# Side-chain swaps in a minibinder against a VbhA domain

A loop tryptophan sat beside the helices that formed most of the binding site on the target, an antitoxin VbhA domain-containing protein. A 74-residue minibinder laid its first helix across this site, with its second helix touching the edge.

Target sequence: MSDKLDLEAQWPELFTQLDTKKRRAVVQSFAAAWHEGWKPNREDVENLTDYMRGAIDRPEYERRATETAECQRAAPQDIKTV

Starting binder: SPAERRMRQIQTLIKILIMEFAETYDELFRVMAAPAEDLGGPGEKRRAIRRLKRRAADLIAQPRDLPEEHAALQ

Predicted structure:
């Protein structure tokens, strides 16, 4: 039960400018990715919510996706700022 | 290394598919909620829903099984 993905509870500030339908869309997309092995992280959620609320366009989302993939690969996720 | 570059490319692809999935769900929720009259009739609404559900299913199937393309070539 505590293994449930709840991104709105984890990073509520990232969803404040999305309407209910867009919030559901974002959550459903990450839920599908999570079942396929995506590791929850704030940066991915921020990039998608920025896109879905219209703050960035598709080319900018794609550029961020490349940069995020590079940073996440180079700095293992289990290395956290303690 | 070539393996690291492939993993980075796969991670980038996953993030792009996440965005396309979210767009597909956003449109699906909009279409499901709209009256059929606004979509050109009940037949048009059914076709739109079917197309969007298929697109969502295709997006899920593609990123999990990238070796499928290599297997087909082998």
């Amino acid at each position: 039960m505590s293994d449930k993905l709840d991104l709105e509870a984890q990073w509520p500030e990232l969803f404040t400018q999305l309407d209910t339908k867009k919030r559901r869309a974002v959550v459903q997309s990450f839920a599908a990715a999570w079942h396929e092995g995506w590791k929850p992280n704030r940066e991915d959620v921020e990039n998608l919510t920025d896109y879905m609320r219209g703050a960035i366009d598709r080319p900018e989302y794609e550029r961020r996706a490349t940069e995020t993939a590079e940073c996440q690969r180079a700095a293992p996720q289990d290395i956290k700022t303690v | 290394s070539p393996a690291e570059r492939r993993m980075r490319q796969i991670q980038t692809l996953i993030k792009i598919l996440i965005m396309e999935f979210a767009e597909t769900y956003d449109e699906l929720f909009r279409v499901m909620a709209a009256p059929a009259e606004d979509l050109g009739g009940p037949g048009e609404k059914r076709r739109a829903i079917r197309r969007l559900k298929r697109r969502a299913a295709d997006l899920i199937a593609q990123p999990r099984d990238l070796p499928e393309e290599h297997a087909a070539l082998q």

All structures and binding outcomes here were computed, not measured. Each step swapped binder residues and was compared with the reference, the best design up to that point.

## 1. A22→M and I60→H

Binder A22, in the first helix, nestled against target L48 and M52, while I60, in the second, touched target A32. In a word, the prediction for these swaps was worse, and by a wide margin.

Neither new residue held a contact, and the binder shifted. Methionine may have been too large for the alanine's space, though neither swap was tested alone.

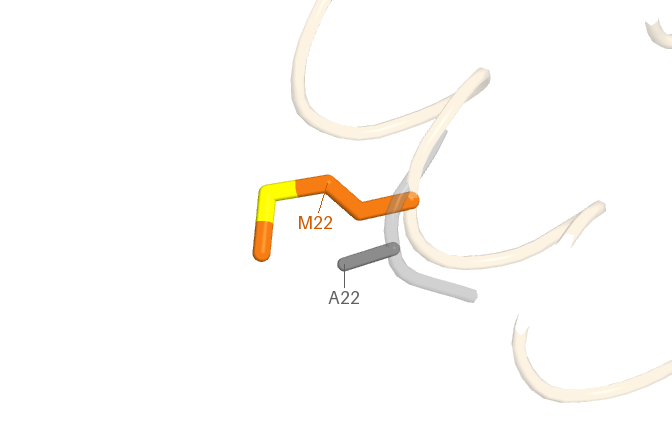
A22→M, with the old binder overlaid on the new pose: old side chain gray, new orange, and no target residue (otherwise blue) close enough to draw. The close-ups each come from a single predicted structure, whose polar contacts are dashed; some don't hold up in repeat predictions, and the text doesn't count them.

## 2. E23→P

Binder E23 leaned on target Y51 and hydrogen-bonded to it. Under E23→P, the predicted interface became far weaker.

The binder found no reliable placement. Proline lacks both the carboxylate and a backbone amide hydrogen, so it probably cost the bond and disturbed the helix.

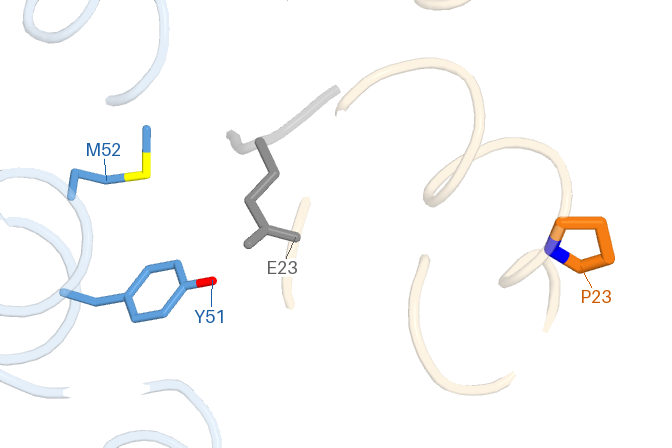
E23→P, overlaid on the earlier pose, with target Y51 and M52.

## 3. E4→Q and R8→I

Early in the first helix, binder E4 formed a salt bridge with target R73, and R8 rested on target A69 and E70. The consequence of this pair was much poorer predicted binding.

The binder settled differently, with I8 against target W38 and Q4 lacking a lasting partner. Losing the charged residues may have unmoored this end.

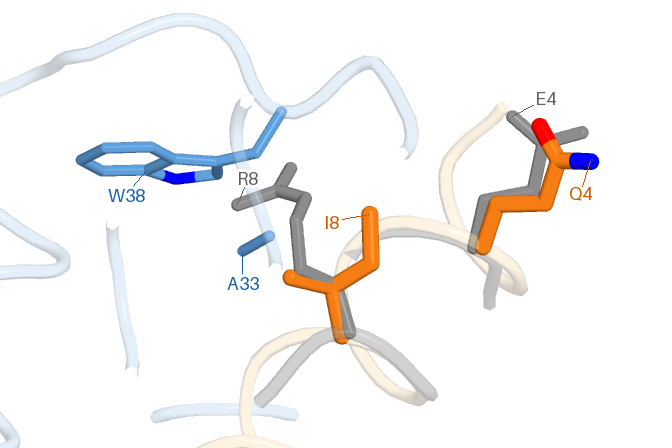
E4→Q and R8→I with target A33 and W38, the old binder overlaid on the new pose.

## 4. K15→L

Binder K15 made a salt bridge to target D44, hydrogen-bonded to Q72 and lay along A65, T68 and A69. The K15→L variant was one to drop, predicted to bind far worse.

L15 still touched target D44 and A65 and kept a backbone hydrogen bond with Y61, but the pose shifted. Leucine cannot pair with an acid, which suggests that positive charge mattered here.

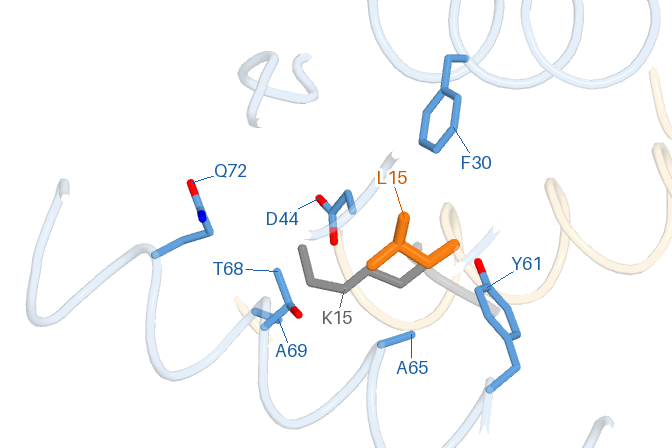
K15→L among target residues including D44, Y61, A65 and Q72.

## 5. A22→M and F29→M

Binder A22 sat against target L48 and M52, and F29, two turns along, covered target K21, R24 and A25. Summed up briefly, the prediction was much worse.

The binder took another pose, with neither methionine steadily engaged. This second loss involving A22→M was consistent with crowding, although removing the ring could also have contributed.

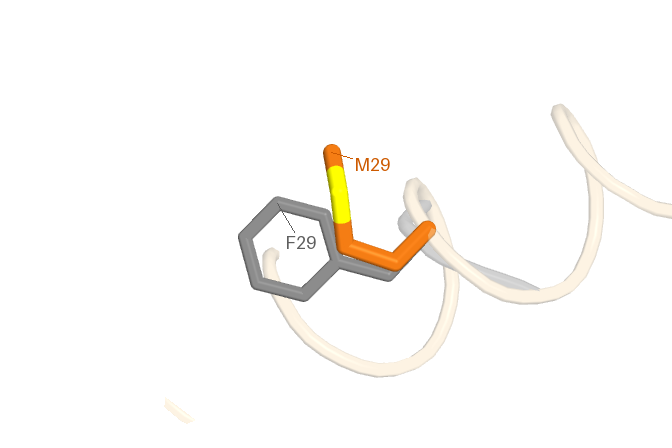
F29→M, the old binder overlaid on the new pose, with no target residue close enough to draw.

## 6. F29→K and A33→Q

Binder F29 lay over target K21, R24 and A25, while binder A33 only grazed K21. Under these swaps, the modelled interface weakened greatly.

The pose changed, and neither replacement found a stable partner. Target K21 and R24 may have repelled the incoming lysine.

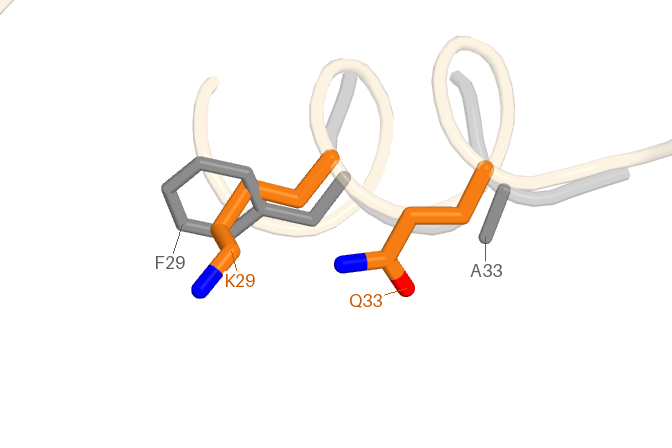
F29→K and A33→Q, the old binder overlaid on the new pose, with no target residue close enough to draw.

## 7. A22→T and E23→F

Binder A22 faced target L48 and M52, and its neighbour E23 bonded to target Y51. The effect of changing both was a steep fall in predicted binding.

T22 added contacts with target A25, V26 and S29, hydrogen-bonding to the last, but F23 held nothing. Losing the Y51 bond, or adding a branched side chain that suits helices poorly, may have outweighed those additions.

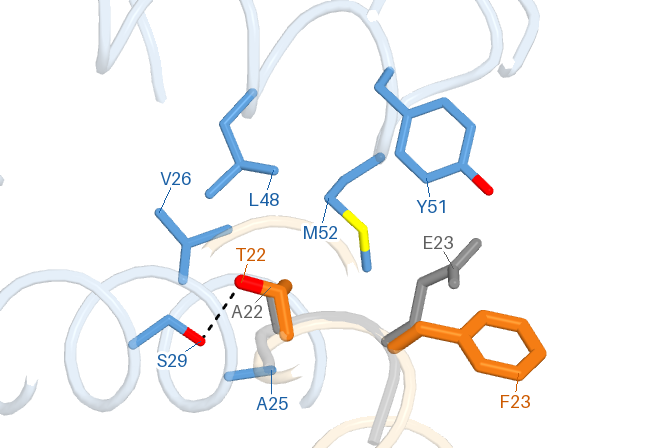
A22→T and E23→F with target A25, V26, S29, L48, Y51 and M52.

## 8. M19→F

Binder M19 reached among target L48, Y51, R58 and Y61. The M19→F variant was a discard, with far weaker computed binding.

In a different pose, F19 met target K21, K22, A25 and M52 instead. The pocket probably accommodated a flexible chain better than a rigid ring. The starting design remained the reference.

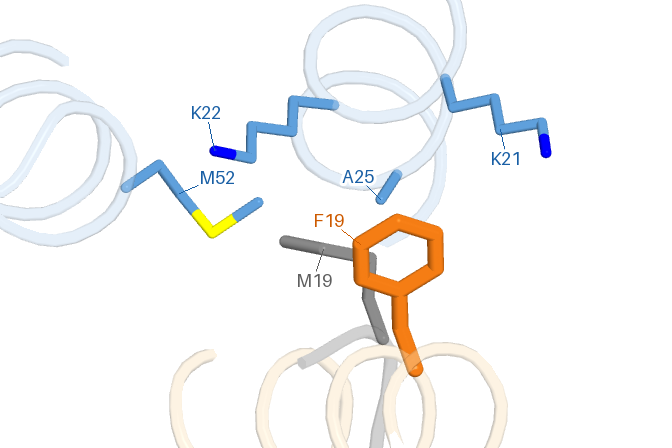
M19→F with target K21, K22, A25 and M52, the old binder overlaid on the new pose.

## 9. K15→R and P63→I

Binder K15 paired with target D44, whereas P63, in the second helix, had no regular partner. In a word, the prediction was better, and this variant became the reference.

R15 preserved the salt bridge and reached target W38, while I63 met target A33 and E36. Binder A22 also gained a backbone hydrogen bond with target S29, as binder I18 lost one. Arginine's broad charged group or the removal of a helical proline could each have helped.

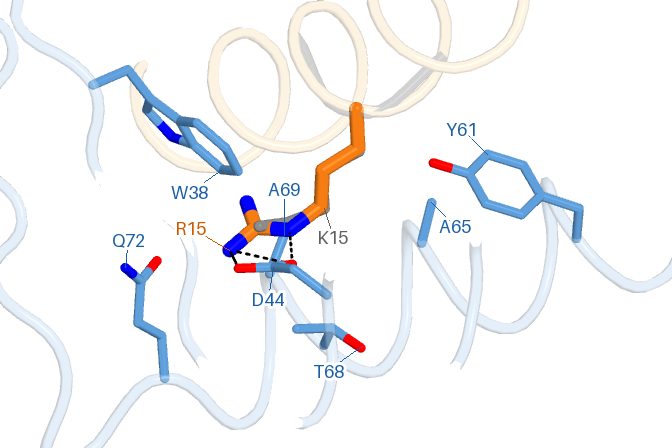
K15→R among target residues including W38, D44, Y61 and Q72.

## 10. D26→M

Binder D26 formed a salt bridge with target K22 and touched M52. Under D26→M, the predicted interface became stronger, and the swap was carried forward.

M26 gave up the charge pair but spread across target K21, K22, A25 and M52. Its greater reach probably suited this patch, where lysine stems offered nonpolar surface.

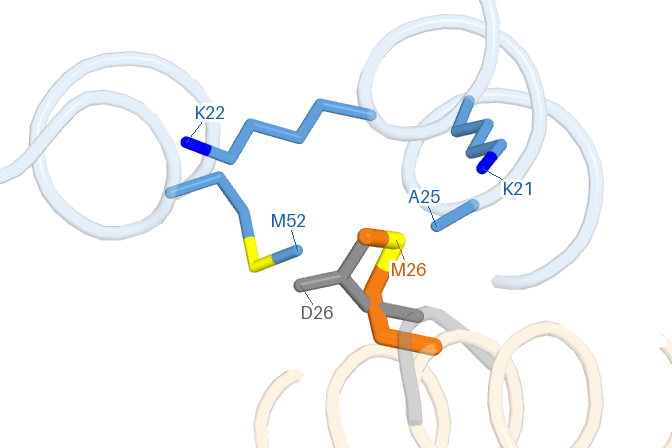
D26→M with target K21, K22, A25 and M52.

## 11. M7→L and F21→Y

In the reference, binder M7 touched target P76, and F21 rested on target S29 and A32. The result of this pair was that predicted binding roughly held, so the reference stood.

L7 merely brushed target A74, and Y21 kept the ring's contacts. The added hydroxyl apparently offered little.

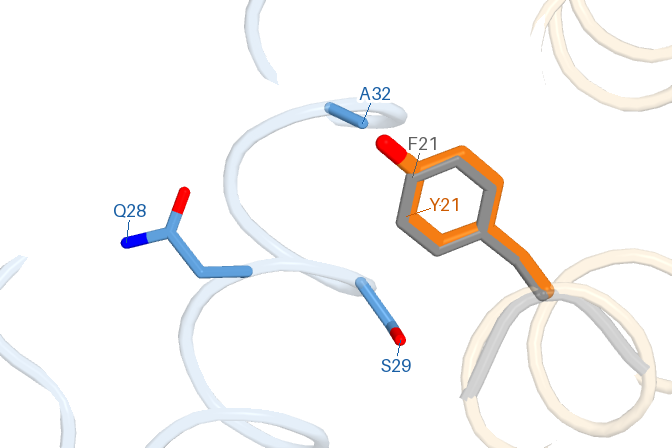
F21→Y with target Q28, S29 and A32.

## 12. F21→L and P67→V

Binder F21 lay against target S29 and A32, and P67, in the second helix, touched target I79. This variant was a keeper, predicted to bind better, and became the reference.

L21 retained only S29, while V67 met the target's loop at G37. Elsewhere, binder E4 regained its salt bridge with target R73. Replacing proline may have steadied the helix, but the two swaps could not be separated.

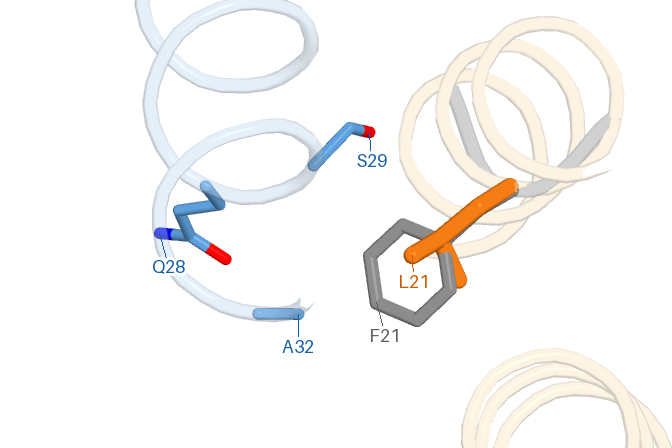
F21→L with target Q28, S29 and A32.

## 13. I16→K and M26→Y

Binder I16 touched target E62, and M26 spanned target K21, K22, A25 and M52. The word for this prediction was neutral, and neither swap was kept.

K16 touched E62 without forming a salt bridge, and Y26 retained all of methionine's partners except A25. Both positions seemed fairly tolerant.

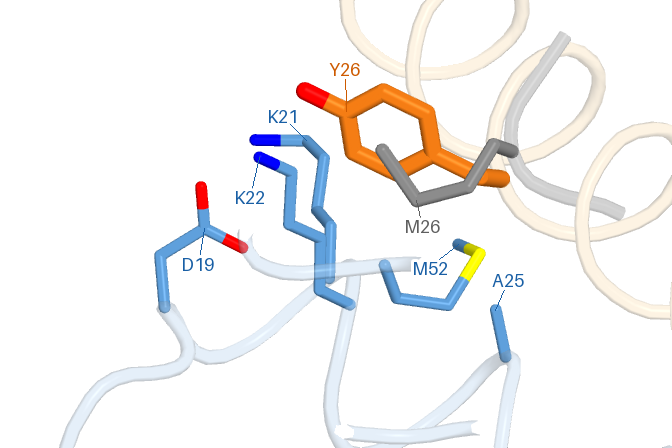
M26→Y with target D19, K21, K22, A25 and M52.

## 14. I18→V and M26→E

Binder I18 fitted against target F30, A33 and W38, while M26 covered the patch around target K22. Under these swaps, the modelled interface became neither stronger nor weaker, leaving the reference unchanged.

The smaller V18 kept F30 and W38. E26 touched target M52 and formed a salt bridge with K22, but approached the target's acidic D19. Since glutamate also served, length may have mattered more than hydrophobicity at binder position 26.

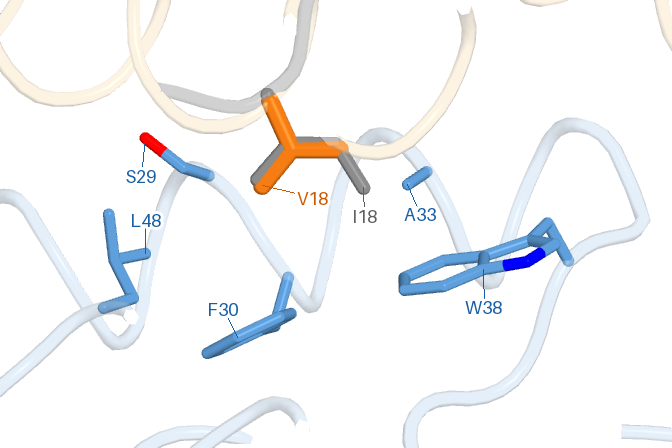
I18→V with target S29, F30, A33, W38 and L48.

## 15. F29→E and I63→K

Binder F29 rested on target R24 and A25, and I63 on target A33. The consequence here was worse predicted binding, so both swaps were set aside.

E29 formed a salt bridge with R24, and K63 still touched A33. The charge pair may not have repaid the loss of the ring's surface, though the lysine could have shared the blame.

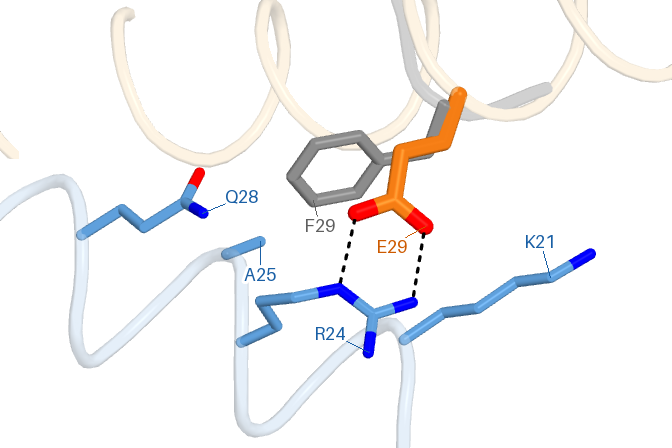
F29→E with target K21, R24, A25 and Q28.

## 16. R8→Y

Binder R8 lay against target R73, bringing two positive charges together. The R8→Y variant showed no real gain or loss in predicted binding, and the reference stayed.

Y8 hydrogen-bonded to R73, but binder E4 lost its salt bridge to that residue, and binder Q11 its hydrogen bond to target W38. These changes may have cancelled out.

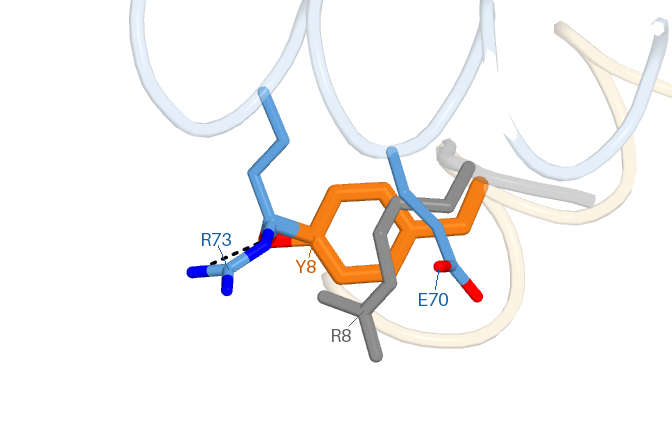
R8→Y with target E70 and R73.

## What the predictions favored

The best design came from step 12 and carried K15→R, F21→L, D26→M, P63→I and P67→V. It was predicted to bind far better than the start, with a confidently modelled interface.

Final binder: SPAERRMRQIQTLIRILIMELAETYMELFRVMAAPAEDLGGPGEKRRAIRRLKRRAADLIAQIRDLVEEHAALQ

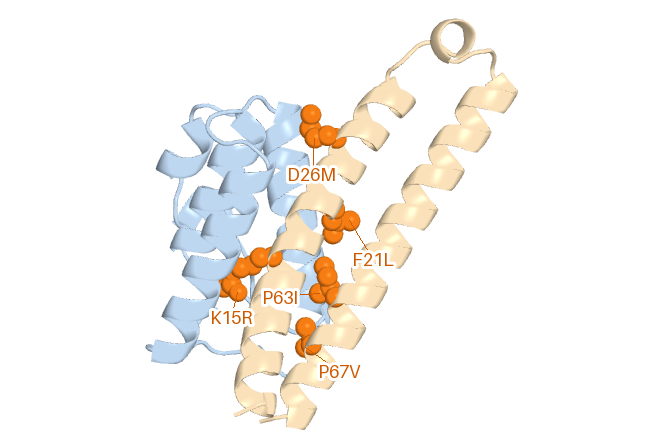
The final complex, target pale blue and binder pale orange, with side chains that differ from the start as orange spheres.

The binder's first helix carried most of the interface. The predictions favored a positive side chain at position 15 facing target D44, flexible methionine at 19 among target L48, Y51, R58 and Y61, and something longer than aspartate at 26. Less directly, they supported a small residue at 22, a hydrogen-bond partner for target Y51 at 23, an aromatic ring at 29, and a branched hydrophobic residue at 18 against target F30 and W38. In the second helix, hydrophobic replacements for proline at 63 and 67 accompanied gains, though only in paired swaps.

The changes to avoid in the binder, by these predictions, were losing the charge at 15, putting a ring at 19 or proline at 23, and neutralizing 4 and 8 together. Every variant that enlarged position 22 or removed the ring at 29 was also predicted to bind worse, even when it gained a hydrogen bond or salt bridge.